Designing an antibody Fv against methylated-DNA--[protein]-cysteine S-methyltransferase

The target is methylated-DNA--[protein]-cysteine S-methyltransferase: MTVKFQEAVLNRVKQIPKGKVTTYGEIARVITGTVTAARAVGQAVARNQYPIIIPCHRVVRSSGDLGGYSLGLDKKIGLLSAEGIEIIGGKILNFEQVLFLFQEKNKRRKSSCVLIRSL

The starting Fv, numbered sequentially along each chain, is: VH: QVQLVQSGAEVKKPGSSVKVSCKASGYTSLLASDNWVRQAPGQGLEYLGIIYPYDGTANYNEKFKGRVTITADKSTSTAYMELSSLRSEDTAVYYCARTQPDKDYDLYAVHVWGQGTMVTVSS VL: DVVMTQSPLSLPVTLGQPASISCRSSQSAENEYGLTFLYWFQQRPGQSPRRLIYQVSNRDSGVPDRFSGSGSGTDFTLKISRVEAEDVGVYYCMQERSGLWTFGQGTKLEIK

Modelled complex:
Amino acid sequence: MTVKFQEAVLNRVKQIPKGKVTTYGEIARVITGTVTAARAVGQAVARNQYPIIIPCHRVVRSSGDLGGYSLGLDKKIGLLSAEGIEIIGGKILNFEQVLFLFQEKNKRRKSSCVLIRSL
Amino acid sequence: QVQLVQSGAEVKKPGSSVKVSCKASGYTSLLASDNWVRQAPGQGLEYLGIIYPYDGTANYNEKFKGRVTITADKSTSTAYMELSSLRSEDTAVYYCARTQPDKDYDLYAVHVWGQGTMVTVSS
Amino acid sequence: DVVMTQSPLSLPVTLGQPASISCRSSQSAENEYGLTFLYWFQQRPGQSPRRLIYQVSNRDSGVPDRFSGSGSGTDFTLKISRVEAEDVGVYYCMQERSGLWTFGQGTKLEIK
């Protein structure tokens, strides 16, 4: 895992709105085009030196389980609850309603590195 | 565990279209991606394209752009691949394959294939 | 674009002996993030493909430990330490780049 990858992950984490969450798999998908990089995303999030400022508490498992947090699970629950997210038994209630998906619909097409010209 | 069941075999005439379905059952994830691959008799695997069923985003192998359309109906957990302007060279088994986070350990991505759908294009 | 080349294309092996399959990418399979999305698939006769190895060297769930993947850059290898009768089939390497897949030609493994 490179510094470039970690920066890409944390930049996406910054984009998660207050009151919303996303998943390790969604971040992997939008950066790499595949959810198979979800473990690498988890490692990058765990290395976040600026928790709260970079809101890694908003990154959860795809099941709605909270997963880990560098400042501890109780703190993660507290931060999410303060944002209006309901948590019961370590799971986010109404998970689909608070799930944030990045709006980048065209995944890494071959032409994504080719500027919008002649199209 | 997720399972994929595809629609049955089809015999088509040149110039027509075929639409193959792929229904996911068991645990399904919002983060699934469905890929389509074909295999002509005695030949290797050839990639057609991908769809992310939750938002409907699809991308295609450039060889098939203009002839292939991949769609999904998330209410029924079913993906579809339609190939138009069929030729005899399109005779193949068509597979769908799903990658999605595991139910219990979502840092692992489960990868499963459908049983395949034989499409025969002949006069 | 990317071409994946397997060697050998036909691999007769004595039962119980090791097997090795090479896969070469025309371009480095390592992306700008230092990740390599290189996969191995097995297709037994009359069956759908099955993923064996993901991201170069990770075995899928339920894949026996006699299967191992290795490599970097442009050169990748699938090894079977002791071939069993159930290993007969065609093996494909595959590279995933920007969400799109490129397969090698396949290697047919047979018991001689």

All structures and binding effects here, however plausible, are computed rather than measured.

In the first trial, if heavy-chain D to N at position 104 is introduced, the predicted verdict is essentially no change. The aspartate only grazes target R61 and the asparagine has no stable partner, so this charge seems to matter little. The starting design remains the current lead.

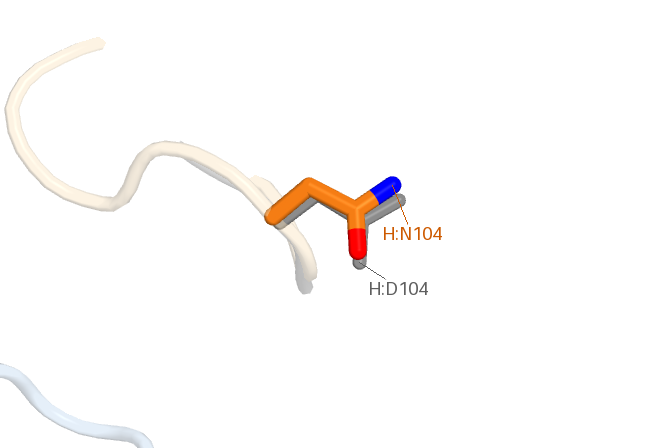
Heavy-chain D to N at position 104, with the old side chain gray and the new one orange; target residues, blue in other close-ups, are too distant to appear. Throughout, dashed lines are the polar contacts of just the one model drawn; the description keeps to bonds found in a majority of the models.

Versus the current lead, the variant with heavy-chain Y to F at position 105 is predicted to be the weaker binder. The tyrosine brushes target R39, and without its hydroxyl the complex cannot be modelled reliably. So faint a contact does not explain the loss. Tyrosine stays.

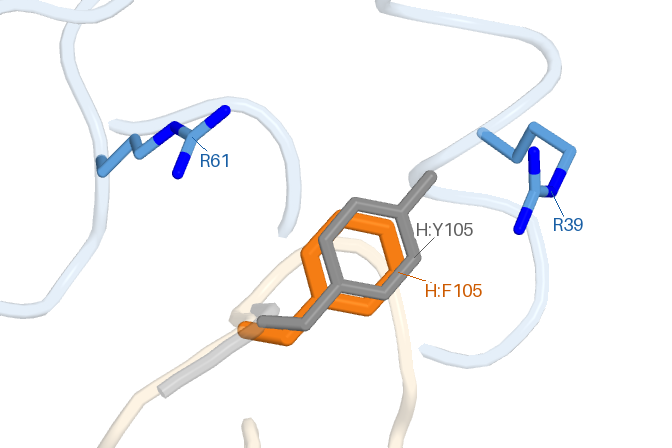
Heavy-chain Y to F at position 105, with target R39 and R61.

According to the prediction, the variant with heavy-chain Y to H at position 52 binds much as the current lead does. Histidine gives up a hydrogen bond to the backbone of target G33 but still rests against target R29, suggesting that another flat ring can serve. The mutation is not kept.

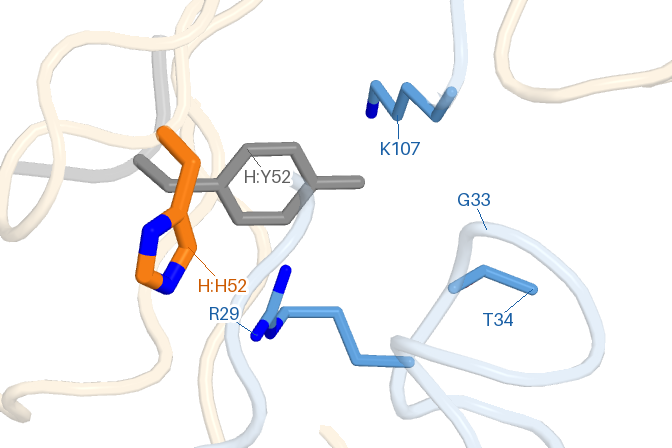
Heavy-chain Y to H at position 52, with target R29, G33, T34 and K107.

If the binder takes on heavy-chain L to P at position 30 and light-chain S to E at position 98, its engagement is expected to be enhanced. Proline drops leucine's contact with target E96, while glutamate just reaches target R109, where serine had no steady partner. Heavy-chain Y52 trades target R29 for N106, whose backbone gains a hydrogen bond with heavy-chain D55. Neither mutation can be credited alone, and both enter the current lead.

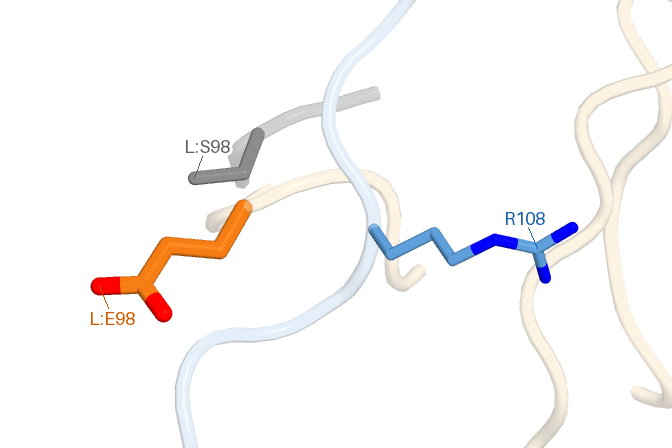
Light-chain S to E at position 98, with target R108.

Heavy-chain D to P at position 55 is predicted to be a large setback. The aspartate lies against target K105 and hydrogen-bonds to both the backbone and side chain of target N106. Proline, which yields no reliable structure, lacks those polar atoms and may distort CDR-H2. It is discarded.

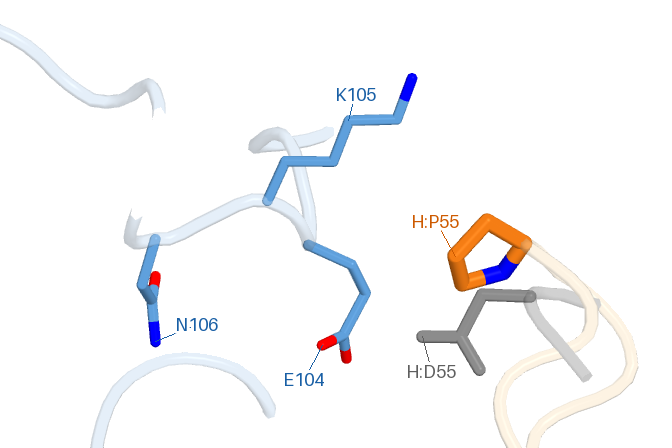
Heavy-chain D to P at position 55, with target E104, K105 and N106.

The binder with heavy-chain A to S at position 109 is expected to bind about as avidly as the current lead. Serine loosens alanine's packing against target V35 and T36, perhaps offset by a new contact between heavy-chain Y108 and target R39. Alanine is retained.

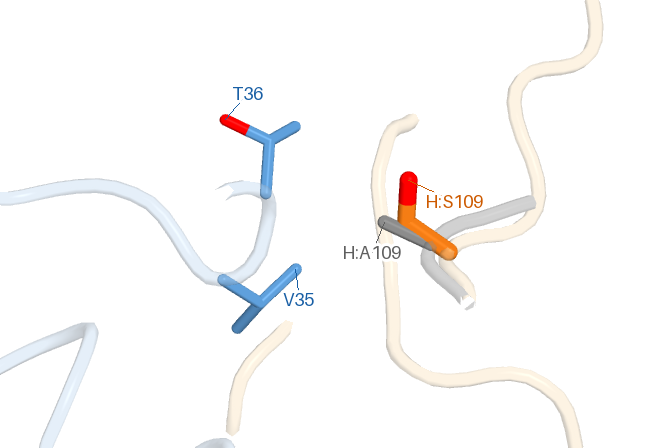
Heavy-chain A to S at position 109, with target V35 and T36.

If heavy-chain Y to T at position 52 is introduced, the computed verdict is impairment. Threonine, probably too short, loses tyrosine's hydrogen bond to target G33 and its packing against target N106. Heavy-chain D55 and T57 also let go of that asparagine, and the current lead stands.

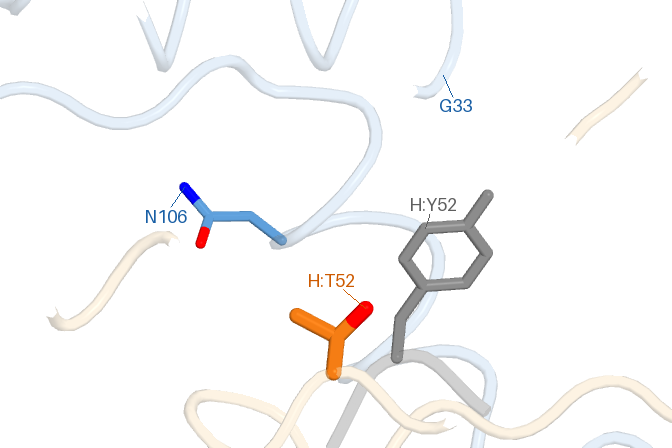
Heavy-chain Y to T at position 52, with target G33 and N106.

Versus the current lead, the variant with light-chain L to D at position 35 is predicted to be much the weaker binder. Leucine sits against target F5, whereas the aspartate variant cannot be placed with confidence. Burying a charge beside a nonpolar ring is presumably costly, and leucine stays.

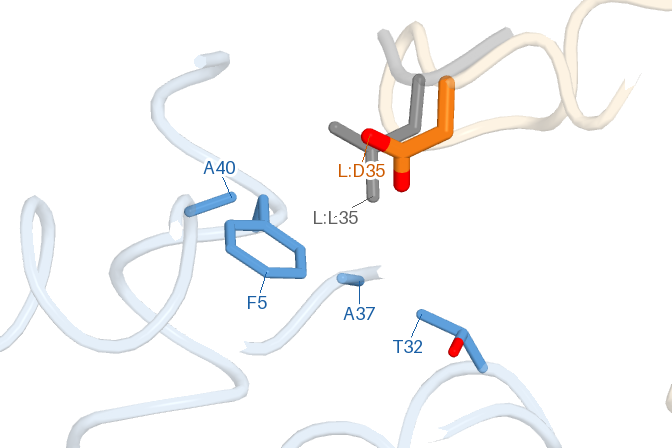
Light-chain L to D at position 35, with target F5, T32, A37 and A40.

According to the prediction, the variant with heavy-chain Y to N at position 105 binds better than the current lead, which it replaces. The tyrosine by now leans on target R61. Asparagine only skims that arginine, and heavy-chain D106 recovers a salt bridge to it. Since phenylalanine fared worse, a small polar residue may suit this spot by leaving room for the charge pair.

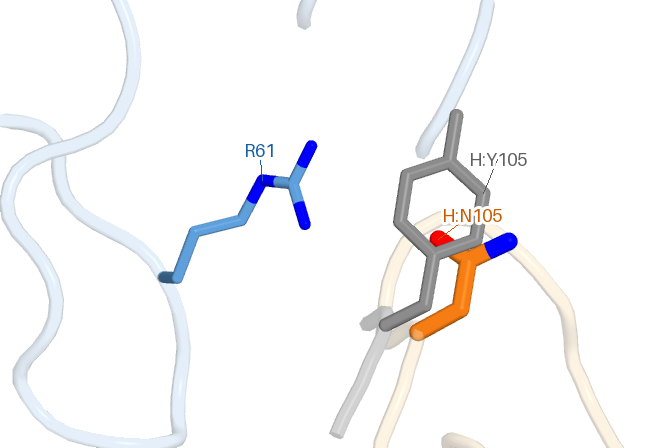
Heavy-chain Y to N at position 105, with target R61.

If the binder takes on heavy-chain N to E at position 59 and light-chain E to L at position 96, its engagement is expected to be severely impaired. Heavy-chain N59 hydrogen-bonds to the backbone of target K107 and R109, and light-chain E96 contacts target T34. The variant gives no trustworthy structure, and the blame cannot be divided. Both mutations are dropped.

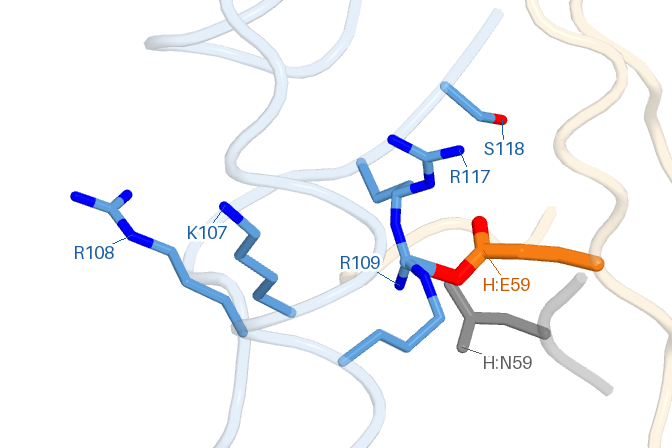
Heavy-chain N to E at position 59, with target K107, R108 and R109.

Light-chain F to Q at position 37 is a predicted setback. The ring covers target T32, T34 and A37, while glutamine makes only glancing contact with target T34 and T36. A flexible amide seems a poor substitute for a broad nonpolar face, and phenylalanine is retained.

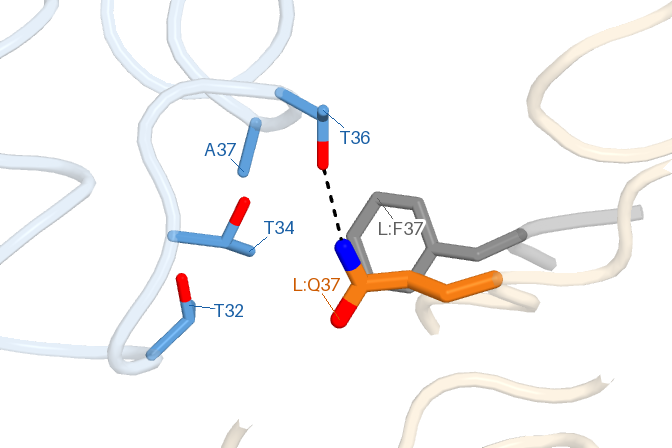
Light-chain F to Q at position 37, with target T32, T34, T36 and A37.

The binder with heavy-chain Y to L at position 52 and D to H at position 55 is expected to bind far less avidly than the current lead. The Fv shifts: leucine meets target R29 and histidine hydrogen-bonds to target E26 and R29, but the old bonds to target G33 and N106 disappear. The new contacts apparently do not compensate, and the pair is rejected.

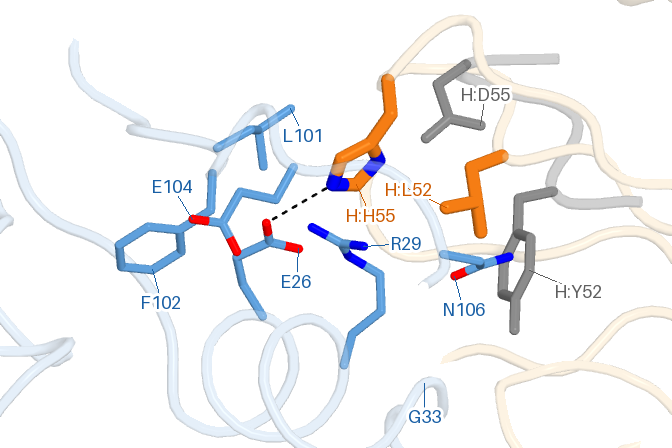
Heavy-chain Y to L at position 52 and D to H at position 55, with target E26, R29, G33, L101 and N106.

If heavy-chain Y to S at position 52 is introduced, the predicted verdict is impairment. Serine keeps neither of tyrosine's partners, target G33 and N106, and heavy-chain D55 loses its hydrogen bonds as the Fv moves. As with threonine, a short hydroxyl side chain seems unable to replace the ring. Tyrosine stays.

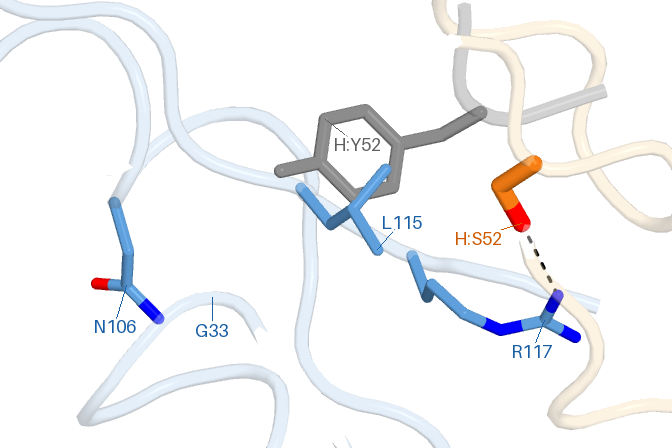
Heavy-chain Y to S at position 52, with target G33, N106, L115 and R117.

Versus the current lead, the variant with heavy-chain Y to L at position 52 alone is computed to be a far weaker binder, and it is set aside. Leucine again exchanges target G33 and N106 for R29 in a shifted complex, so this mutation could by itself account for the earlier pair's loss. Only histidine has been tolerated here, albeit in the starting design, which suggests that ring shape matters more than hydrophobicity.

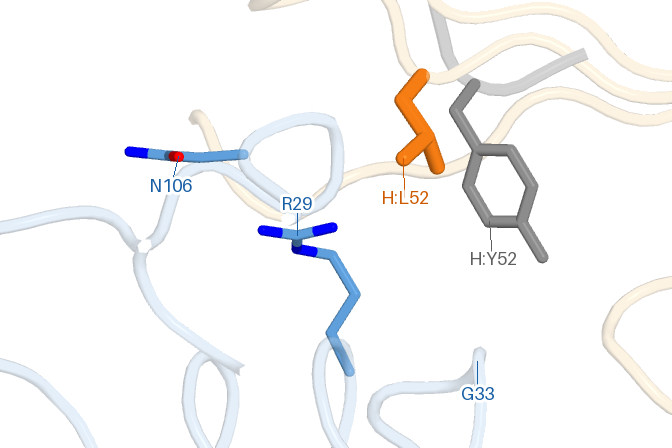
Heavy-chain Y to L at position 52, with target R29, G33 and N106.

According to the prediction, the variant with heavy-chain L to S at position 31 binds far better than the current lead. Leucine presses on target G25, E26 and V35, whereas serine hydrogen-bonds to E26, plausibly a better match for a carboxylate. The Fv resettles, bringing heavy-chain P30 onto target L101 and heavy-chain Y52 onto target R29 and G33, at the expense of contacts with target K105 and N106. This variant becomes the current lead.

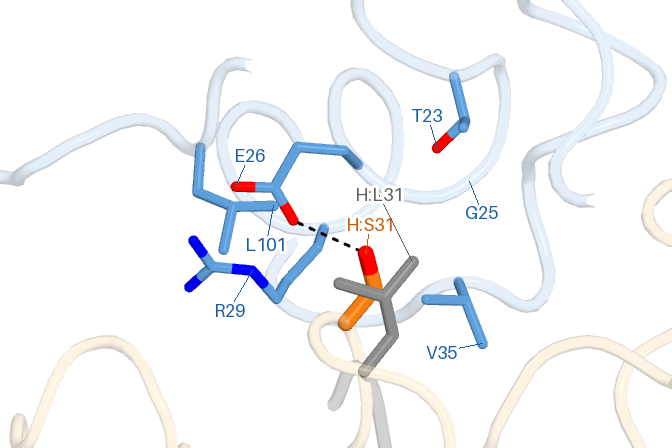
Heavy-chain L to S at position 31, with target G25, E26, R29, V35 and L101.

Light-chain G to F at position 99 is predicted to be a wash. Glycine lightly touches target T32 and G33, and phenylalanine merely brushes G33, so the added ring appears to find little to grip. It is not carried forward.

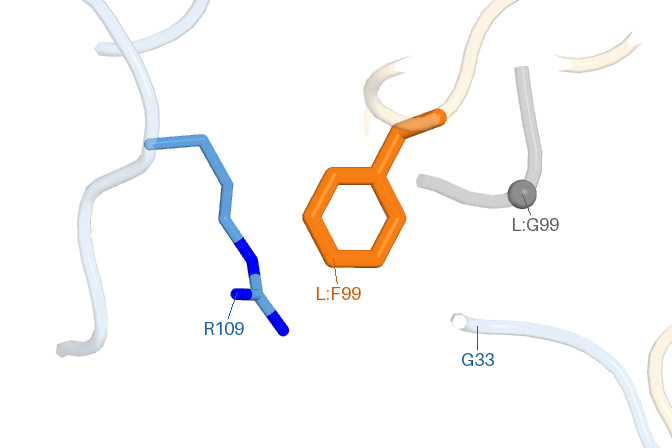
Light-chain G to F at position 99, with the old binder overlaid on the new pose beside target G33 and R109.

The binder with heavy-chain S to R at position 31 and light-chain Y to F at position 39 is expected to bind much less avidly than the current lead. Arginine replaces serine's hydrogen bond to target E26 with a salt bridge, but approaches the like-charged target R29. Phenylalanine still touches target T36 but loses tyrosine's hydrogen bond to it, and the Fv shifts. Either mutation could be responsible, and neither is kept.

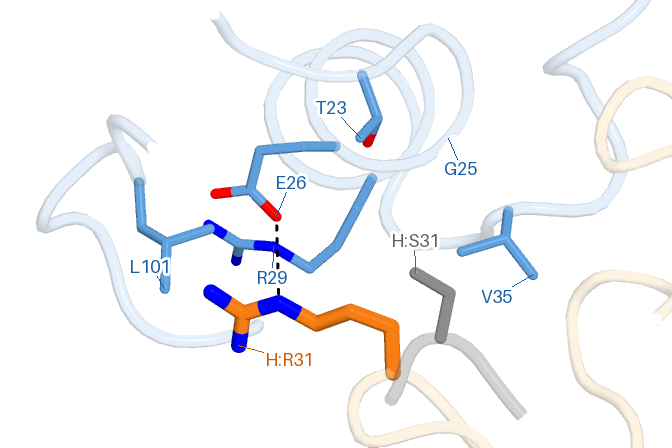
Heavy-chain S to R at position 31, with target E26, R29 and L101.

The best design overall combines heavy-chain P30, S31 and N105 with light-chain E98. Its interface is modelled with confidence, and it is predicted to bind far better than the start: VH: QVQLVQSGAEVKKPGSSVKVSCKASGYTSPSASDNWVRQAPGQGLEYLGIIYPYDGTANYNEKFKGRVTITADKSTSTAYMELSSLRSEDTAVYYCARTQPDKDNDLYAVHVWGQGTMVTVSS VL: DVVMTQSPLSLPVTLGQPASISCRSSQSAENEYGLTFLYWFQQRPGQSPRRLIYQVSNRDSGVPDRFSGSGSGTDFTLKISRVEAEDVGVYYCMQEREGLWTFGQGTKLEIK

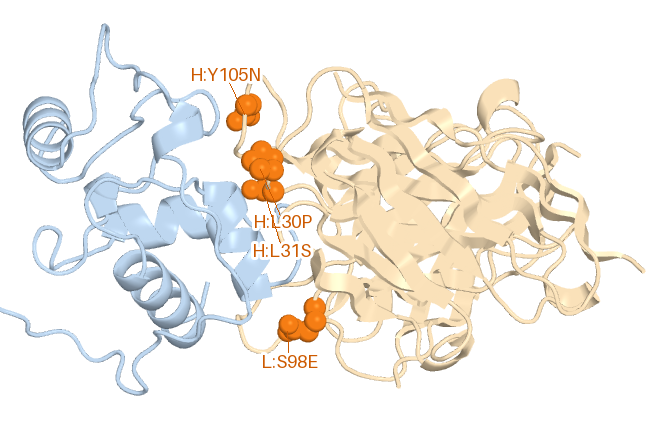
The whole final complex, with the target pale blue, the binder pale orange and the side chains that differ from the start as orange spheres.

In the heavy chain, the predictions favor a small hydrogen-bonding residue at position 31 facing target E26, an aromatic ring at 52 against target R29 and G33, and aspartate at 55, which ends up paired with target R29. They also favor a small polar residue at 105 beside heavy-chain D106, which holds target R61 and S62. Heavy-chain L107 nestles against target Y24, A38 and R39, although neither it nor D106 is varied.

In the light chain, they favor nonpolar L35 on target F5 and aromatic F37 over target T32, T34 and A37. Light-chain E32 and Y33 grip the target's N-terminal region, and light-chain Y39 hydrogen-bonds to target T36. The predictions argue against a charge at light-chain 35, a flexible polar residue at light-chain 37, short or aliphatic side chains at heavy-chain 52, proline at heavy-chain 55 and phenylalanine at heavy-chain 105.